# A nanobody against Caenorhabditis elegans F47D12.3

The starting design is a 116-residue nanobody that lies across a largely helical surface of F47D12.3, an uncharacterized protein from Caenorhabditis elegans. None of these binders has been made or assayed, and all structures and binding effects are predictions.

Target sequence: MVNELSFNCEDAWLNLFVGGEMYPVQVKTLMNPTTCGSYFRDVVKVSDAAIKVRGVQWDTAPNHIKFRVDIDRDGVLFRHVLQYLRNGKLTSLPDDIFTLESLVAEAEFFGLEKYREMLKKKLWKLTGKRQYYACYEDSD

Starting design: QLQLVESGGGLVQAGGSMRLSCAASGSLANAVMGWHRQAPGKQRELVAAILSTVELADDSVKGRFTISRDNTKNTVYLQMNSLKVEDTAVYYCARWQWGESFELYWGQGTQVTVSS

Computed backbone of the complex, before any changes:
Amino acid sequence: MVNELSFNCEDAWLNLFVGGEMYPVQVKTLMNPTTCGSYFRDVVKVSDAAIKVRGVQWDTAPNHIKFRVDIDRDGVLFRHVLQYLRNGKLTSLPDDIFTLESLVAEAEFFGLEKYREMLKKKLWKLTGKRQYYACYEDSD
Amino acid sequence: QLQLVESGGGLVQAGGSMRLSCAASGSLANAVMGWHRQAPGKQRELVAAILSTVELADDSVKGRFTISRDNTKNTVYLQMNSLKVEDTAVYYCARWQWGESFELYWGQGTQVTVSS
């Protein structure tokens, strides 16, 4: 029987290597039920499977994280994605339209629908262009 | 009963390429799939794993090996490029269930031999 989480994630750490940038992160941040998408849940699942196959334990301290996952995405943009995973609705969004548009693509890639909506709403406010506003909100 | 059948192994020159296939008798949806290898006199080691679009590869093969899947054919692939003599091993397809109960299912293996 498959469970949402096969281990206690309170103290577990993981290195995300994104576009040449290293992001040490707690598993609980990636599994945060208010922000996480299927992509980061799958990252944790595949990592757990690999760790169990190797017969080792999850790293529990940030200064000696041995297990890393490589992600072929823009590493500079990823700092924004990670802040969203940490802060959810309270995360600050940049004001630069180019960066916001780029982050919409990252939110789509990582399956972060709430983040995508936040970014599009800010783009709509800054530009007045309806194409940035997600429509399924009014009916849902 | 889940069955995993590997194919595609054989003899290849160093620097060459090879693609391994693993056909599964059941759906790959929601399964962590992977490739392991066992060189003569060594323990079986994880080479690469995949769940949905998330892939992971051992440091020794990063940039050279790519794992992928085709859910319509219930098949997992390992594309091996820039092969080295050190890659010589029996390669095993594996499936494991993510959850409280950890259970690993193996295929029969396919031999890959890299000659200098």

Numbering is sequential along each chain and follows no antibody scheme. In the binder's CDR2, Val54 sits against target Tyr39, Asp42 and Val43, while Leu51 meets target Asp42 and Lys45. Binder Leu56 reaches target Phe67 on a nearby strand. Binder Val32, His36, Leu46 and Trp96 cover a nonpolar patch made of target Val46, Ala49, Ala50 and Val53.

In CDR3, Trp98 lies against the target's N-terminal segment, and Phe102 rests on target Lys52 and Val53. Salt bridges link binder Asp58 to target Arg54 and binder Lys62 to target Asp70.

## Ala49Val+Leu56Trp+Trp98Thr+Gly99Leu

This combination is predicted to be neutral, so the starting design remains the running best. Binder Val49 makes fuller contact with target Val46. Trp56 keeps target Phe67, adds Ala50 and Arg54, and hydrogen-bonds to the Arg68 backbone. In CDR3, Thr98 gives up the tryptophan's contacts, while Leu99 meets target Lys45 and forms hydrogen bonds from its backbone to target Ser6 and Lys52. The salt bridges of binder Asp58 and Lys62 disappear, so gains and losses may cancel.

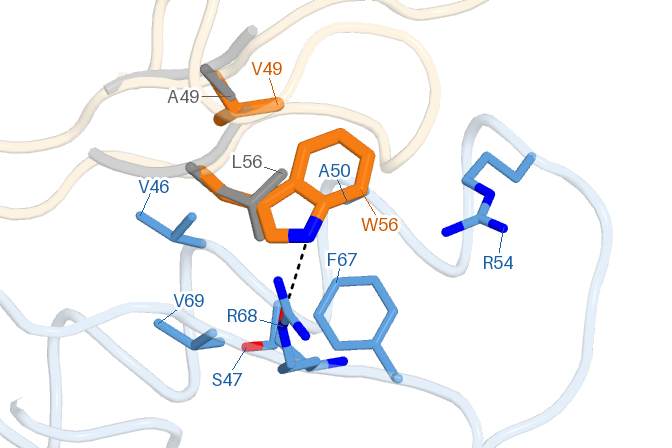
Leu56Trp and Ala49Val near target Val46, Ala50, Arg54, Phe67 and Arg68, with old side chains gray, new ones orange and target residues blue. These views use one predicted model apiece and draw its polar contacts as dashes; the text follows the consensus of the predictions, so the two can differ.

## Trp98Thr

On its own, Trp98Thr is predicted to be beneficial, and this variant becomes the running best. The tryptophan lies against target Glu4, Leu5, Ser6, Lys45 and Asp48, with hydrogen bonds to Ser6 and Asp48. Threonine makes no persistent contact, so the contacts do not explain the gain. Perhaps accommodating the bulky indole costs more than its interactions return.

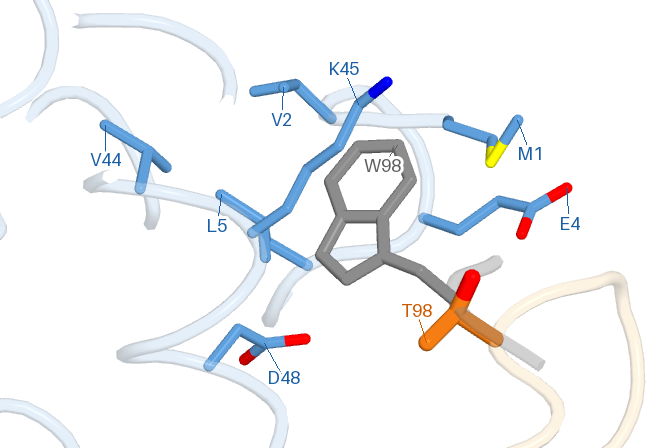
Trp98Thr with target Glu4, Leu5, Lys45 and Asp48.

## Ala57Tyr

The modelled interface deteriorates with Ala57Tyr, and alanine stays. Alanine has no steady partner, and tyrosine only grazes target Asp70. Neighbouring binder Leu56 leaves target Phe67 and Val69 for Ala50. Losing that hold on the strand may outweigh a new salt bridge between binder Asp59 and target Arg68.

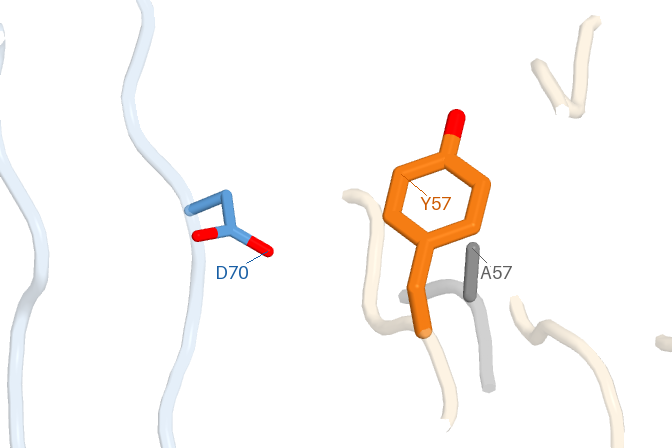
Ala57Tyr beside target Asp70.

## Glu100Gly

Glu100Gly is predicted to destabilize the complex and is not kept. Neither residue at this CDR3 position contacts the target consistently, and binder Ser101 even gains a hydrogen bond to target Asn3. The cause is not evident from these contacts, although glycine could make the loop more flexible and costlier to order.

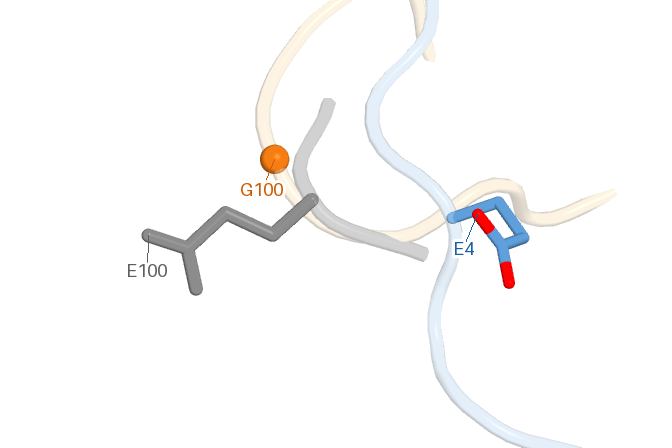
Glu100Gly near target Glu4.

## Ala49Tyr

With Ala49Tyr the modelled interface improves, giving a new running best that also carries Thr98. The CDR2 alanine only just reaches target Val46, whereas tyrosine spreads over target Val46, Ala49, Ala50 and Val53. Its ring probably helps by covering nonpolar helix surface that a methyl group cannot reach.

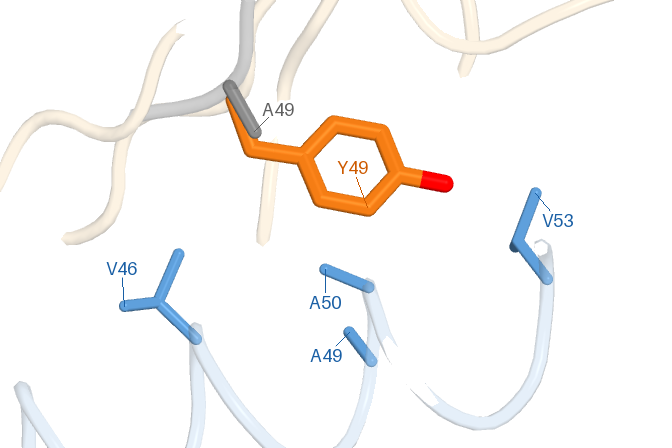
Binder Ala49Tyr with target Val46, Ala49, Ala50 and Val53.

## Ala29Ile

This CDR1 replacement is predicted to be strongly deleterious and is dropped. Neither alanine nor isoleucine has a lasting target contact, yet binder Leu56 loses target Ala50 and Phe67. The effect appears indirect: a larger, branched side chain may disturb CDR1 and alter how the nanobody sits.

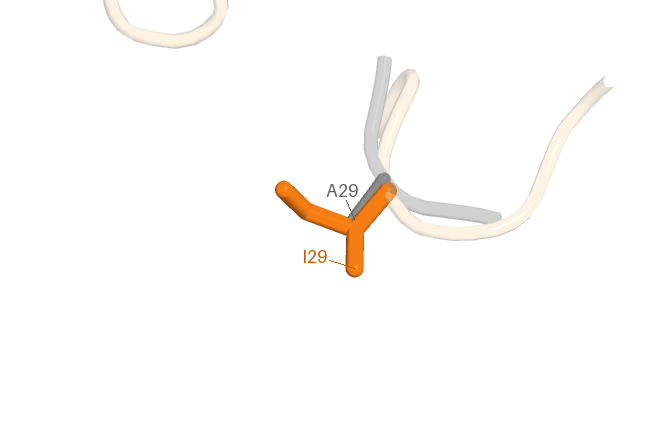
Ala29Ile, with no target residue close enough to be drawn.

## Val54Lys

Val54Lys is predicted to destabilize the complex severely, leaving the running best unchanged. Valine fits against target Tyr39, Asp42 and Val43. The lysine variant cannot be placed reliably, so its contacts are unknown. A long, charged side chain seems ill suited to this partly nonpolar site, despite the nearby aspartate.

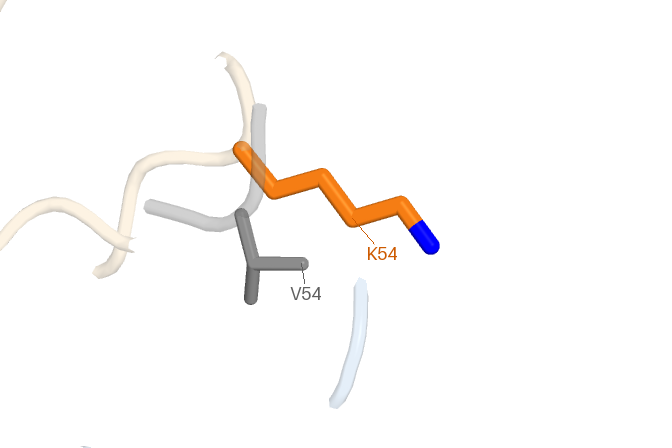
Val54Lys, with the old binder laid onto the new pose and no target residue near enough to draw.

## Val54Ala

The modelled interface also deteriorates sharply with Val54Ala, and valine is retained. Again the binding geometry is uncertain. Alanine adds neither charge nor bulk, so the two replacements together suggest that the site depends on valine's size and branched, nonpolar shape.

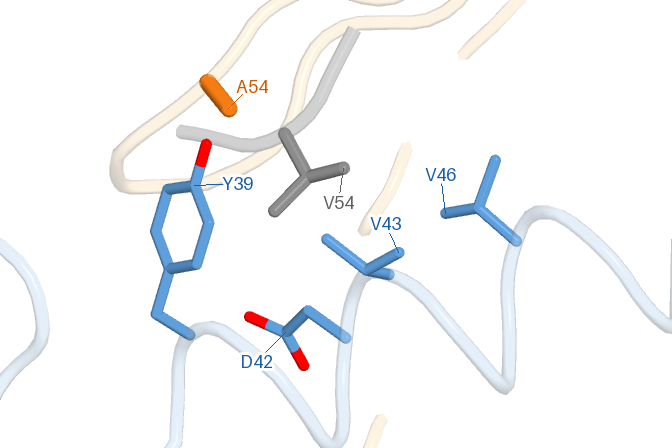
Val54Ala with target Tyr39, Asp42, Val43 and Val46.

## Phe102Leu

Phe102Leu is predicted to be deleterious and is not carried forward. Both side chains lie against target Lys52, but the flat ring may cover the lysine's aliphatic stem better. Binder His36 also loses target Val53, and new hydrogen bonds from CDR3 to target Asn3 and Lys52 apparently do not compensate.

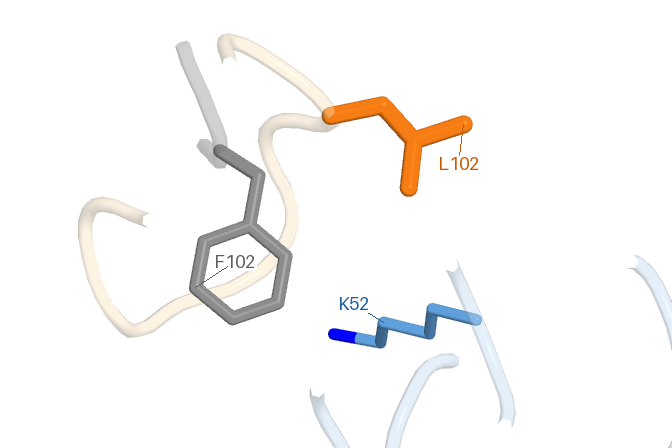
Phe102Leu beside target Lys52, with the old binder superimposed on the new pose.

## Val32Tyr

A large destabilization is predicted for Val32Tyr, so the running best stands. This CDR1 valine touches target Ala49, and with tyrosine no dependable binding arrangement emerges. There may be too little room against the helix for an aromatic ring here.

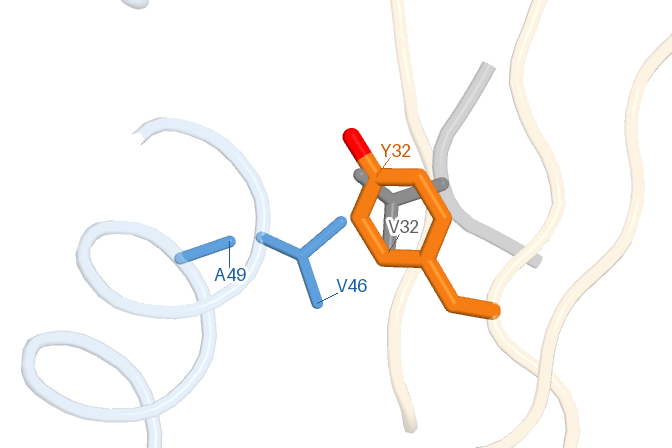
Val32Tyr with target Val46 and Ala49.

## Trp96Ile

Trp96Ile is predicted to be neutral, and tryptophan stays. Isoleucine keeps the contact with target Ala49 but loses Lys52. Meanwhile binder Thr98 reaches target Ala49, and binder Gly99 forms backbone hydrogen bonds with target Glu4 and Ser6. Adjustment of CDR3 may make up for the smaller side chain.

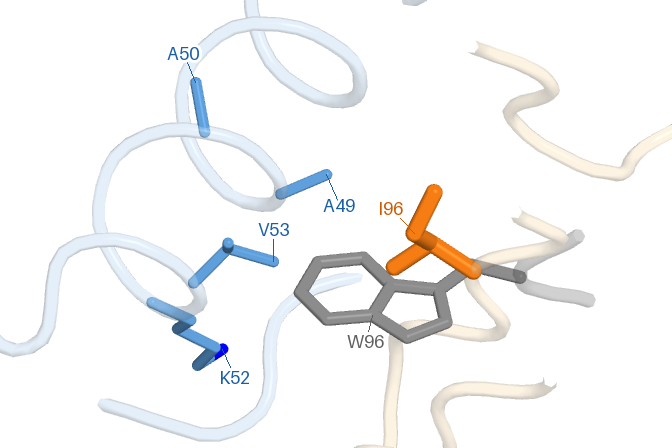
Trp96Ile with target Ala49, Ala50, Lys52 and Val53.

## Gly99Thr

The modelled interface neither improves nor deteriorates appreciably with Gly99Thr, which is not adopted. Glycine has no regular partner, whereas the threonine backbone hydrogen-bonds to target Lys52, and binder Glu100 gains a hydrogen bond to target Ser6. Such bonds may do little more than replace those made with water.

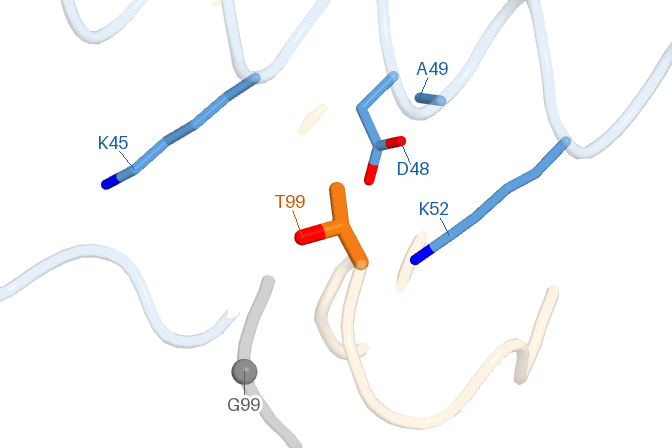
Gly99Thr near target Lys45, Asp48, Ala49 and Lys52, with the old binder overlaid on the new pose.

## Tyr49Ile+Leu51His+Leu56Tyr+Trp96Ser

Together these replacements are predicted to be strongly deleterious, and none is kept. The outgoing side chains cover much of the helical surface from target Asp42 to Val53, as well as Phe67. The variant has no trustworthy modelled position. Disrupted nonpolar packing is a plausible cause, but no single replacement can be blamed.

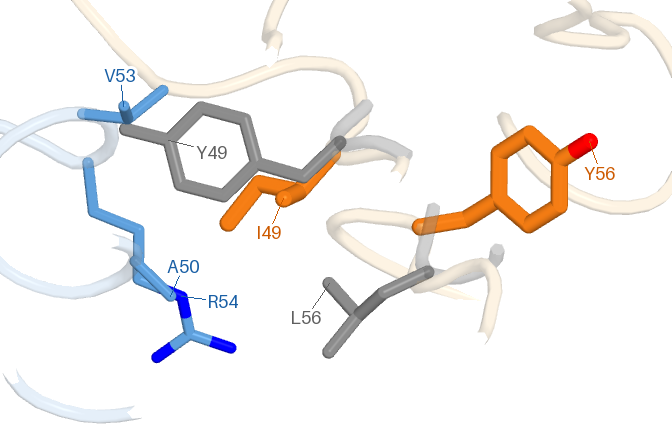
Tyr49Ile and Leu56Tyr near target Ala50, Val53 and Arg54, with the old binder laid onto the new pose.

## Tyr49Ala+Thr53Arg+Glu55Pro+Leu56Gly

This CDR2 combination is predicted to stabilize the complex and becomes the running best. The nanobody shifts, and binder residue 49, now alanine again, trades the tyrosine's helix contacts for target Phe67. Where binder Thr53 only brushes target Tyr39, Arg53 lies against it and hydrogen-bonds to the backbone of target Phe109.

Binder Pro55, like the glutamate it replaces, touches the target strand lightly. Gly56 gives up leucine's packing on target Val46, Ala50 and Phe67 and merely skims the strand. However, binder Ala57 now pairs its backbone with that of target Arg68, and binder Leu46 gains target Val53 and Phe67. Proline and glycine may reshape the loop to allow this approach, but the benefit can be assigned only to the whole set.

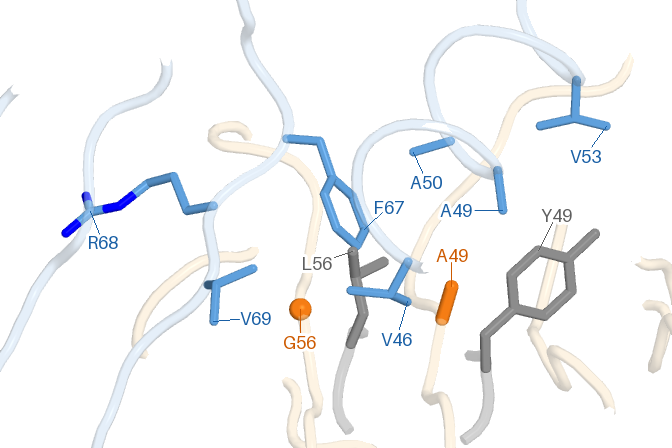
Leu56Gly and Tyr49Ala with target Val46, Ala50, Val53, Phe67, Arg68 and Val69.

## The resulting design

The best design overall carries Thr53Arg+Glu55Pro+Leu56Gly+Trp98Thr. Its interface is modelled with confidence and is predicted to be far better than the starting one.

Final sequence: QLQLVESGGGLVQAGGSMRLSCAASGSLANAVMGWHRQAPGKQRELVAAILSRVPGADDSVKGRFTISRDNTKNTVYLQMNSLKVEDTAVYYCARWQTGESFELYWGQGTQVTVSS

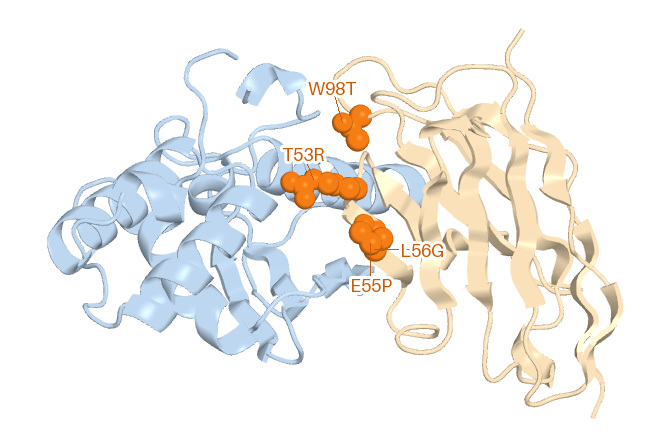
The whole final complex, with the target pale blue, the binder pale orange and side chains that differ from the start as orange spheres.

## What this target wants from a binder

The predictions favor closely fitted nonpolar side chains over the target's helical surface. These include valine at binder position 54 against target Tyr39, Asp42 and Val43, valine at 32 against target Ala49, and phenylalanine at 102 against target Lys52. Binder Leu46 and Leu51 extend this cover, and position 96 tolerates isoleucine as well as tryptophan.

They also favor a CDR2 with Arg53, Pro55 and Gly56, which reaches target Phe109 and pairs with the strand at target Arg68. Binder position 49 should be judged in context: tyrosine helps with the original loop, while the best design has alanine alongside the remodelled one. At binder position 98, threonine is preferred to tryptophan.

The predictions argue against shrinking or charging binder residue 54, adding bulk at 29, 32 or 57, and placing glycine at 100. Residues with no steady target contact can still matter, and extra contacts alone do not ensure a better modelled interface.